# Fitting a nanobody to a GIY-YIG domain

Let's begin with a glutamine. It sits on a strand of our target, a GIY-YIG domain-containing protein from Gammaproteobacteria, and it stands out as a polar side chain among largely hydrophobic neighbors. We'll follow a nanobody against this surface, comparing each mutant with the best design so far. Every structure and binding outcome here comes from calculation, not measurement.

Here is the target: MQTTEDCWFLYMVRTASGALYTGITTDVARRFLQHQQGTGAKALRGKGPLTLVFQCPAGDRSRASKLEYRLKQQPRADKLRLVEQQPDNLLLWLTGQP

And here is the starting nanobody: EVQLLESGGGEVQPGGSLRLSCAASGFTVSTAWMSWYRQAPGKQREWVSTIVRSGETYYAESVKGRFTISRDNAKNTLYLQMSSLRAEDTAVYYCAKFPGGGGSAPGGGKFYWGQGTLVTVKP

Computed backbone of the complex, before any changes:
Amino acid sequence: MQTTEDCWFLYMVRTASGALYTGITTDVARRFLQHQQGTGAKALRGKGPLTLVFQCPAGDRSRASKLEYRLKQQPRADKLRLVEQQPDNLLLWLTGQP
Amino acid sequence: EVQLLESGGGEVQPGGSLRLSCAASGFTVSTAWMSWYRQAPGKQREWVSTIVRSGETYYAESVKGRFTISRDNAKNTLYLQMSSLRAEDTAVYYCAKFPGGGGSAPGGGKFYWGQGTLVTVKP
């Protein structure tokens, strides 16, 4: 067994002010609850109410990390478009960006 | 209004099988990403399985090969077929609707949970 079979997910959270946070995890509900409770990402503490606005399967840990990095580099306007479009395939959506 | 109602929980011997159901209303299950989660006594809720709009399925490593997620679009119902049950599968199982790729059901963008159904695998 050379590769972990864990399924990683990429997700996005919107804060009360409208800021967007991108993360990866093997369990979106658990991670989101941690953010809501203030035990997750420092950047999200005190920023509630939080809304989970996007998630997708992201493959193994390595692929998920690459997707996370690429999405974090996108301008806010593109992230908002992602949330509106809710694409089935994030990698394909990222390659189609202007 | 989105509602999710789980059923089918109960007591079962190790190695046994159960089928859980989640009746959905307020949206069409085939237009949403649907998941099962579970919470064992004293533990955090953990992800079990997901079926996406296209019908592709995903499983936590701990349940692969033993659990099968499915849906019946005519009945607007999500299922979890559990087999080869073990003591560590004892938990309250929750049906969940999340925003995600391709989901556009009414209430999209919001996170919804059912009330849960208890599965007990006896020692």
């Amino acid at each position: 067994m050379q590769t972990t079979e864990d399924c990683w997910f990429l997700y996005m959270v919107r804060t009360a002010s409208g800021a967007l946070y991108t993360g990866i995890t093997t369990d979106v509900a658990r991670r989101f609850l941690q953010h809501q409770q203030g035990t997750g990402a420092k950047a999200l503490r005190g920023k509630g109410p939080l809304t989970l606005v996007f998630q997708c399967p992201a493959g193994d840990r390595s692929r998920a990390s690459k997707l996370e990095y690429r999405l974090k580099q996108q301008p806010r306007a593109d992230k908002l478009r992602l949330v509106e479009q809710q694409p089935d395939n994030l990698l394909l959506w990222l390659t189609g960006q202007p | 209004e989105v509602q999710l109602l789980e059923s089918g929980g109960g007591e079962v011997q190790p190695g046994g099988s159960l089928r859980l159901s989640c009746a959905a209303s307020g949206f069409t299950v085939s237009t949403a990403w649907m998941s099962w989660y579970r919470q064992a006594p004293g533990k955090q809720r953990e992800w079990v399985s997901t079926i996406v709009r296209s019908g592709e399925t995903y499983y936590a490593e701990s349940v692969k090969g033993r659990f099968t997620i499915s849906r019946d679009n005519a009945k607007n119902t999500l299922y979890l077929q559990m087999s080869s049950l073990r003591a560590e599968d004892t938990a309250v199982y929750y049906c969940a609707k999340f925003p995600g790729g391709g989901g556009s059901a009414p209430g999209g963008g919001k996170f919804y949970w059912g009330q849960g159904t208890l599965v007990t695998v006896k020692p």

Numbering runs sequentially along each chain, without an antibody scheme. At the start, the binder's W33 in CDR1 and F98 in CDR3 both touch that glutamine, target Q55. Binder Y58 in CDR2 meets target C7 and P57. The framework joins in too, with W47 against target C7, F9 and D27, and Y37 and W113 against target A29 on a helix.

## The CDR2 edge

We start with Y58E, and computed binding goes down. The binder's tyrosine rests against target C7 and P57, whereas the glutamate mutant cannot be placed reliably on the target. A charged carboxylate is probably a poor substitute for a ring over these nonpolar residues. We keep Y58.

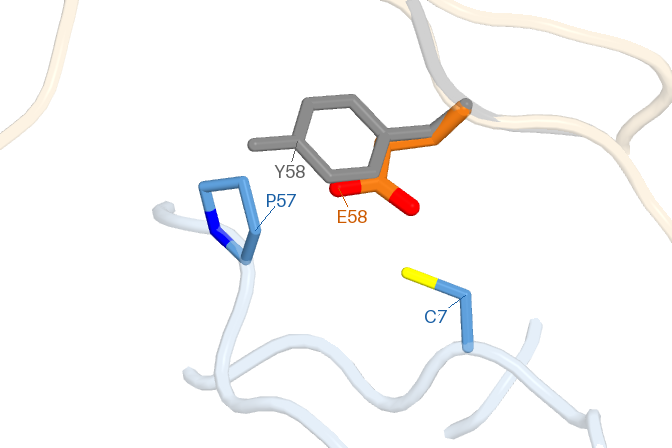
Y58E is laid onto the earlier pose near target C7 and P57, with the old side chain gray, the new one orange and target residues blue. Only one of the repeated predictions is pictured each time, with dashes for its possible hydrogen bonds; the description keeps to bonds found in a majority of the models.

## CDR3 between helix and strand

Next comes F111Y, which leaves computed binding about the same. The binder's ring lies against target A29 and L52 either way. The new hydroxyl adds a hydrogen bond to target Q55, and binder E61 picks up target T4. Perhaps the bond only repays the cost of taking polar groups out of water. We stay with the starting design.

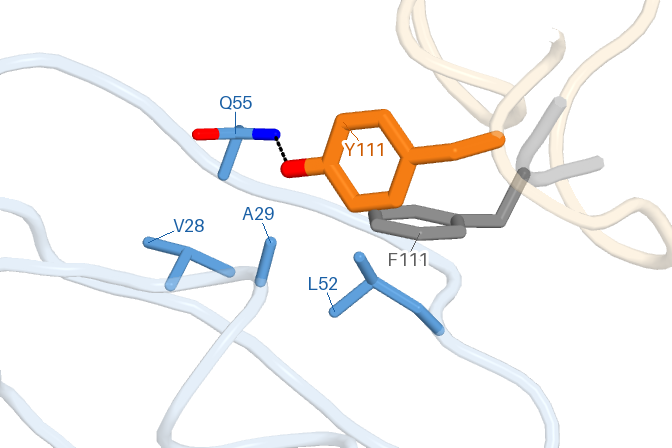
F111Y is shown with target V28, A29, L52 and Q55.

P99Y+F111G is predicted to bind more weakly. Beforehand, binder P99 sits against target L52 and V53, and binder F111 against A29 and L52; afterward, no dependable arrangement emerges. Losing the ring at 111 could uncover hydrophobic surface, and replacing the proline could reshape the loop. We can't separate the two, and neither is kept.

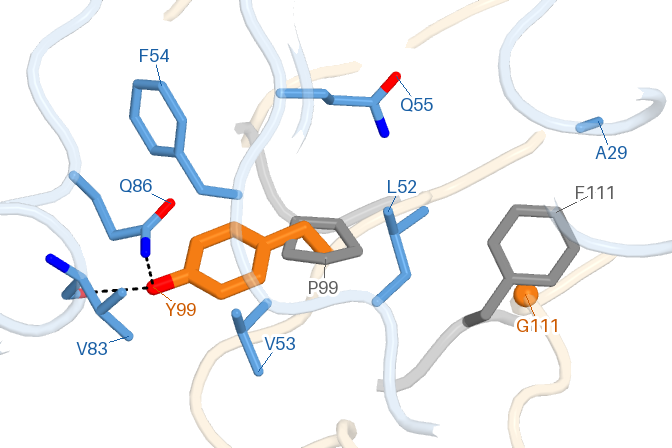
P99Y+F111G appears among target residues including A29, L52, V53 and Q55.

With G101P+F111E, computed binding falls. Binder G101 only grazes target Q86 and D88 to begin with, while binder F111 covers A29 and L52. The mutant has no trustworthy placement to inspect. A charge on that nonpolar patch is a plausible problem, although this pair alone can't assign the blame. We set it aside.

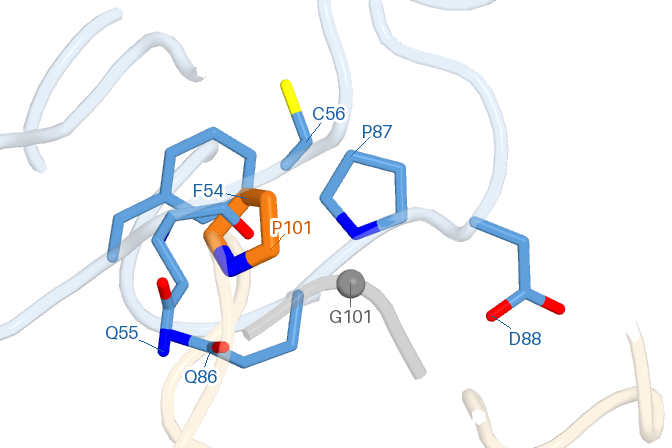
G101P from the double mutant is laid onto the earlier pose, near target Q55, Q86 and D88.

Now take G101P alone: it is predicted to boost binding. The proline settles against target Q86, which glycine scarcely reaches. The binder also shifts, so that its W33 meets target F9 and its Y37 touches and hydrogen bonds to target D27. Proline probably helps by adding surface and restricting the backbone. This points to F111E as the liability in the previous pair, and we carry G101P forward.

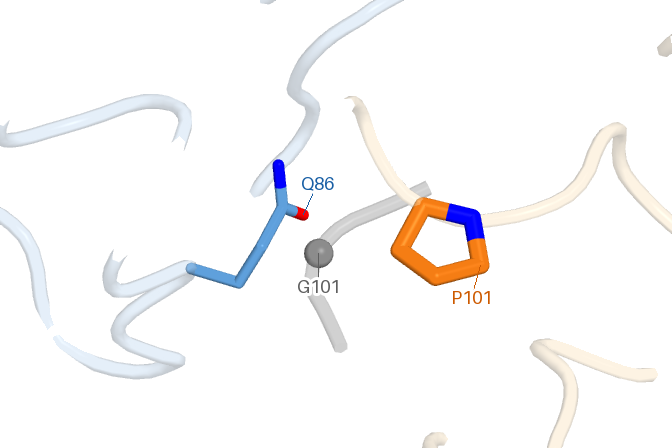
G101P is shown beside target Q86, with the old binder laid onto the new pose.

Next door, G102M makes no real difference to predicted binding. Binder G102 forms a backbone-to-backbone hydrogen bond with target V53. Methionine gives that up for a glancing contact with target R14, and binder F111 loses target V28. The contacts don't explain why these losses cost so little. Glycine stays.

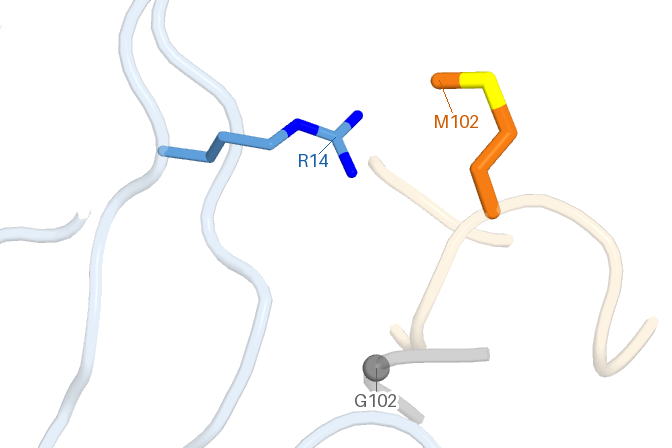
G102M is shown beside target R14, with the old binder laid onto the new pose.

P106Q+F111Y is disfavored by the calculation. Binder position 106 has no lasting target contact before or after. At 111, tyrosine retains target V28, A29 and L52 but loses F32, and this time it makes no hydrogen bond to Q55. Binder Y37 lets go of target D27 and binder F98 of V28, while binder W33, V52 and R53 gain contacts around target Q86 and D88. Contact seems to move away from the helix, but either change could be responsible. We take neither.

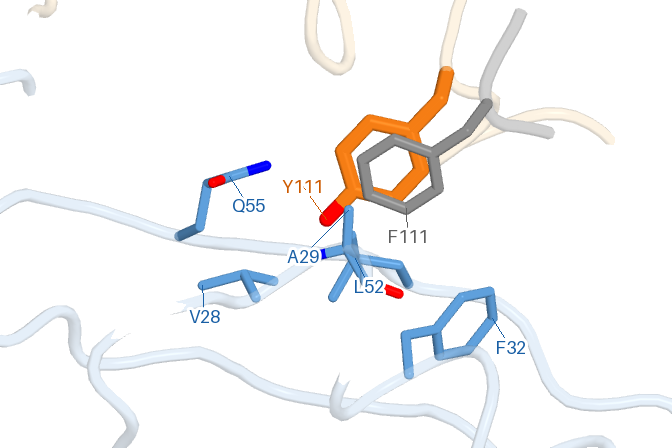
F111Y from the double mutant appears with target V28, A29, F32, L52 and Q55.

For A105G+K110G, computed binding goes up. Neither original CDR3 residue holds steadily to the target, and of the new glycines only G110 even brushes it, at F32. Elsewhere, binder W33 gains contact and a hydrogen bond with target D88, and binder V52 reaches target P57. In exchange, W33 leaves target F9, and binder Y37 leaves target D27. The glycines may let the loop settle more comfortably, though we can't credit either alone. Both join G101P in the best design so far.

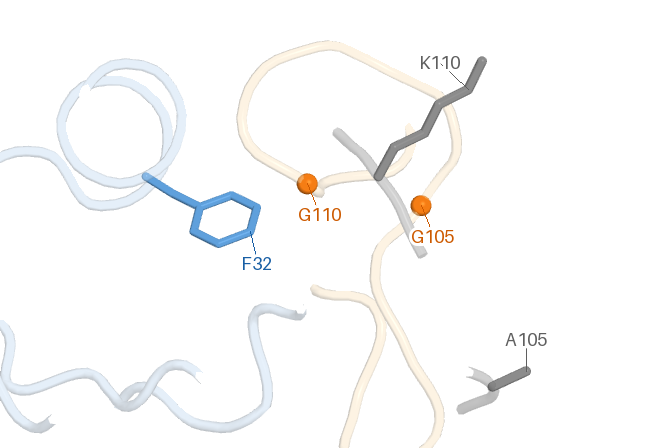
A105G+K110G is shown with target F32.

## CDR2 and the helix flank

S54D, in CDR2, is predicted to diminish binding. The binder's backbone hydrogen bonds to target D88 with either residue here, but aspartate brings its own negative charge close to that carboxylate. Repulsion is the likely cost, even with the bond intact. We keep the neutral serine.

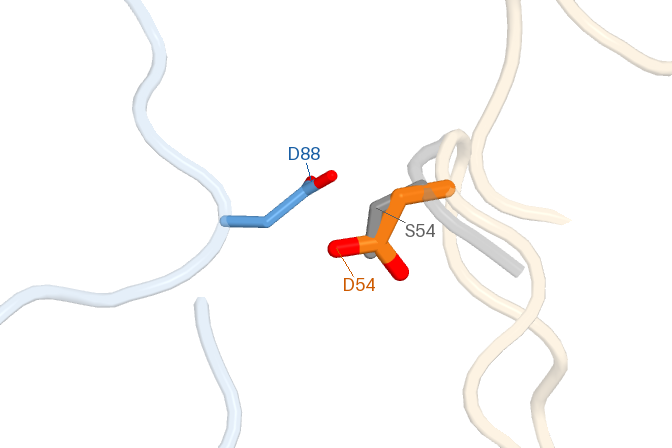
S54D is shown next to target D88.

With G110F, the nanobody is predicted to bind far more weakly. Where glycine just skims target F32, the new ring lies against target A29 and L52, the patch that binder F111 already uses. The binder shifts: its W33 regains target F9, but W47 loses target C7, F111 loses target V28, and S104 loses a hydrogen bond to the backbone of target L52. The added bulk appears to buy local contact by disturbing the wider fit, so G110 remains.

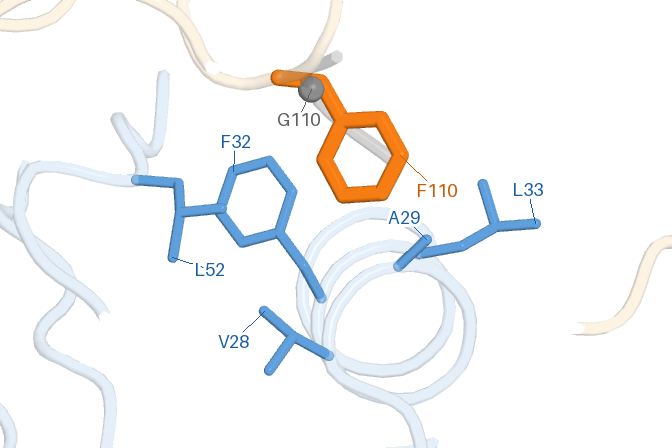
G110F appears with target V28, A29, F32, L33 and L52.

Back in CDR2, Y58M lowers computed binding. Methionine still reaches target C7 and P57, but binder V52 loses P57, while framework R45 gains a backbone hydrogen bond to target R30. Taken with the glutamate result, this suggests that the patch prefers a broad, rigid ring and that hydrophobicity alone isn't enough. Tyrosine stays.

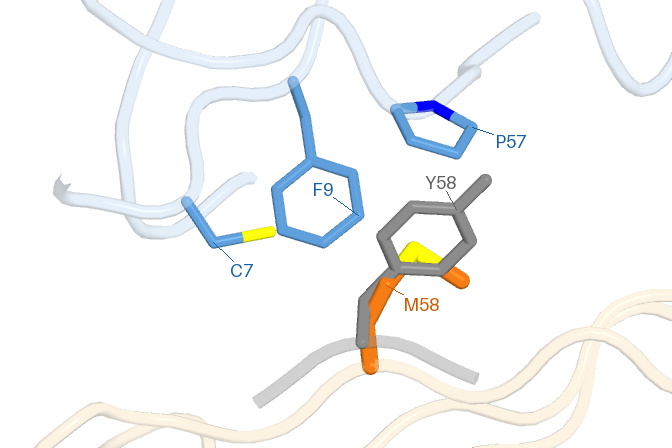
Y58M is shown with target C7, F9 and P57.

## CDR3 and the strand around Q55

Consider F98M, which the calculation disfavors. The binder's phenylalanine spans target L52, V53, F54 and Q55, whereas methionine makes only faint contact with V28 and Q55. In the shifted complex, binder W33, P99 and F111 gain target F9, L52 and F32, respectively, but contacts with target D88, P57 and Q86 are lost. A flexible chain apparently can't seat the binder on this strand as the flat ring does. We retain F98.

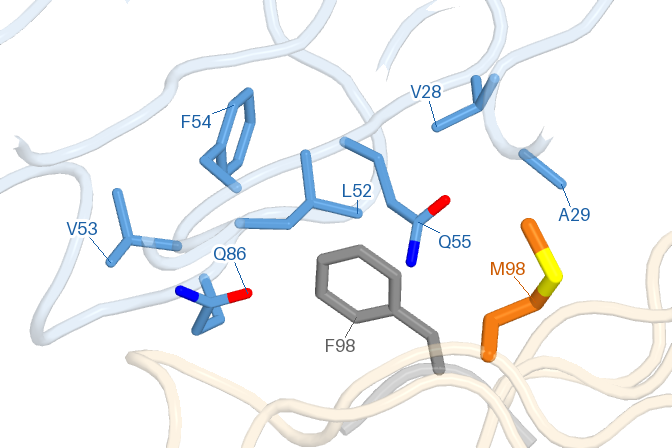
F98M appears with target V28, Q86 and the stretch from L52 to Q55.

G100Q+F111S sends computed binding sharply down. Binder G100 lightly touches target L52, V53 and Q86, and binder F111 covers V28, A29 and L52. With both replaced, the modelled complex is too uncertain to read. Glutamine may crowd the strand, and serine may be too small to stand in for a ring. Their shares are unknown, and both are dropped.

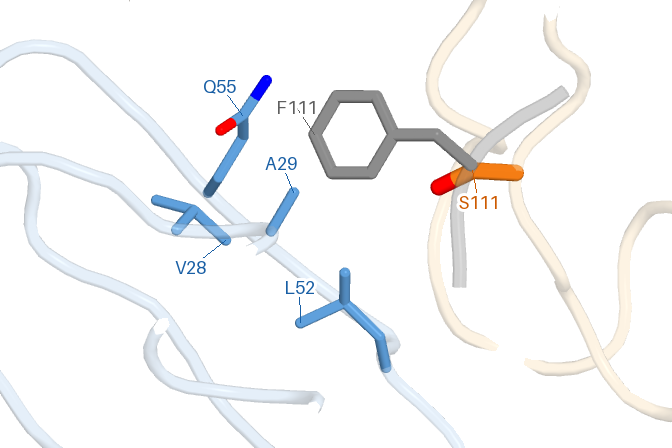
F111S from the double mutant is laid onto the earlier pose beside target V28, A29, L52 and Q55.

F98R is strongly disfavored by the calculation. The binder gives up its ring along target L52 through Q55 and finds no clear position on the target. Like methionine, arginine lacks the aromatic ring, and it also brings a charge to a mostly nonpolar stretch, which may explain the larger loss. Again, F98 stays.

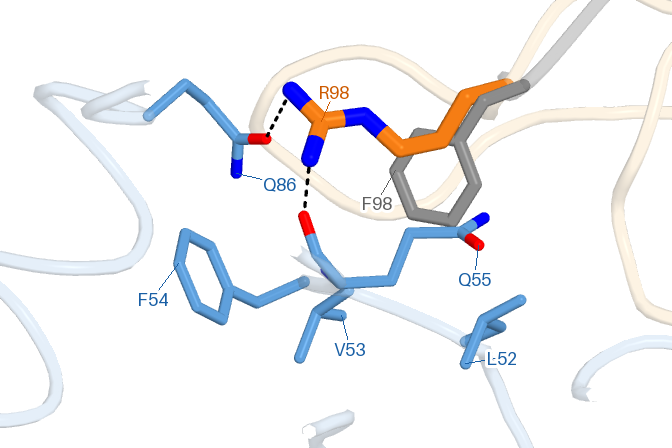
F98R is shown with target L52, V53, F54, Q55 and Q86.

Now F111Y is made on the design carrying G101P+A105G+K110G, and it is predicted to bind more tightly. The ring leaves target V28 and A29, keeps L52, and lies against Q55 with a hydrogen bond to it. Binder W33 trades target D88 for F9, and binder R53 stops resting against target Q86. Remember that the same change, with a bond to the same glutamine, is neutral in the starting design. The altered loop may present the hydroxyl more favorably. Y111 goes into the best design so far.

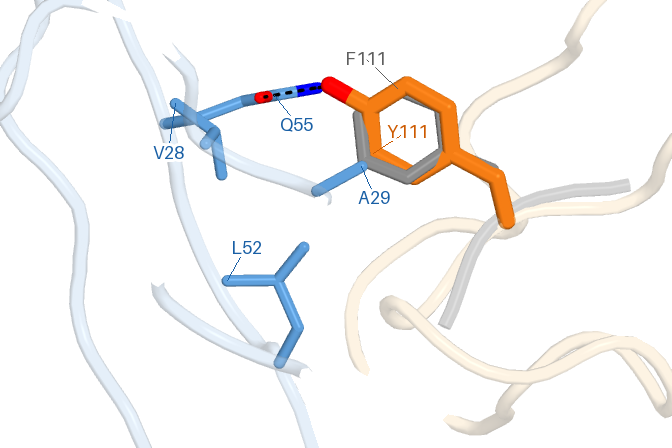
F111Y appears alongside target V28, A29, L52 and Q55.

With P106G, computed binding holds roughly level. Neither residue at this CDR3 position stays in touch with the target, which fits the lack of effect. Binder P101 does gain target V83, but with no evident advantage, so we keep P106.

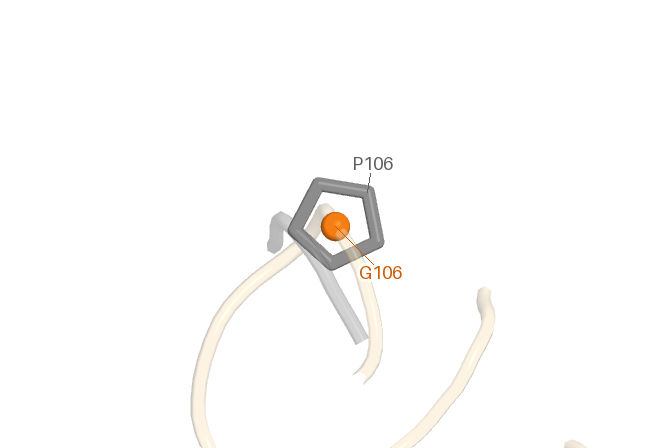
P106G is shown with no target residue near enough to draw.

Y111H is favored by the calculation. Histidine preserves the hydrogen bond to target Q55, and its smaller ring rests on A29 instead of L52 and Q55. Meanwhile, binder R53 exchanges its hydrogen bond to the backbone of target Q86 for one to the side chain. A compact polar ring may be better sized to touch the helix while bonding to the strand. We adopt H111.

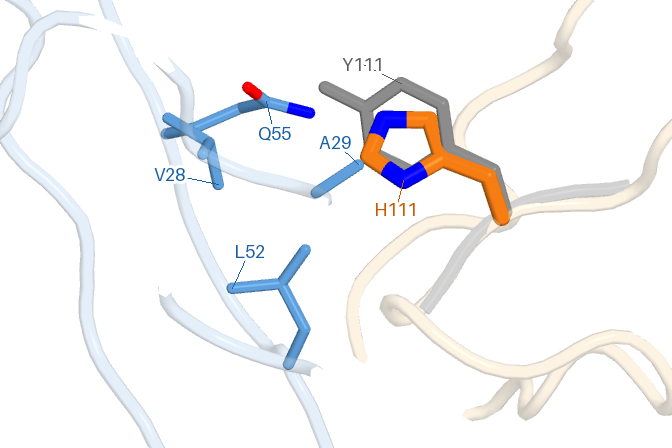
Y111H is shown with target V28, A29, L52 and Q55.

## The whole interface

The best design overall carries G101P+A105G+K110G+F111H. It is predicted to bind far more tightly than the start, and its interface is modelled with confidence.

Here is its sequence: EVQLLESGGGEVQPGGSLRLSCAASGFTVSTAWMSWYRQAPGKQREWVSTIVRSGETYYAESVKGRFTISRDNAKNTLYLQMSSLRAEDTAVYYCAKFPGPGGSGPGGGGHYWGQGTLVTVKP

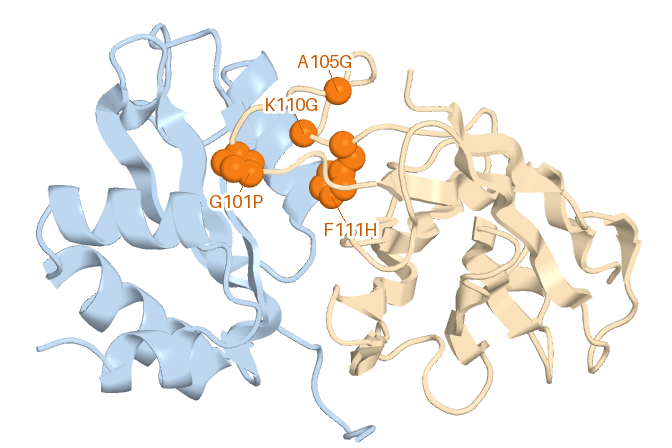
The whole final complex shows the target in pale blue and the binder in pale orange, with side chains that differ from the start as orange spheres.

So what does this target want from a binder? The predictions favor aromatic rings on its nonpolar patches: binder F98 along target L52 through Q55, and binder Y58 over target C7 and P57. At binder 111 they favor, in the altered loop, a ring that can hydrogen bond to target Q55, with histidine the best of those tried. They also favor proline at 101 against target V83 and Q86, glycines at 105 and 110 as a pair, and neutral serine at 54 beside target D88.

Binder W33, Y37, W47 and W113 supply further aromatic contact, and binder R53 forms a salt bridge with target D88, though no mutant tests these positions.

The predictions argue against flexible or charged replacements at 58 and 98, a negative charge beside target D88, and a bulky ring at 110. Removing the ring at 111 also looks unwise, though that evidence comes from paired changes. And a change that looks neutral can be worth another try once the loop around it is different.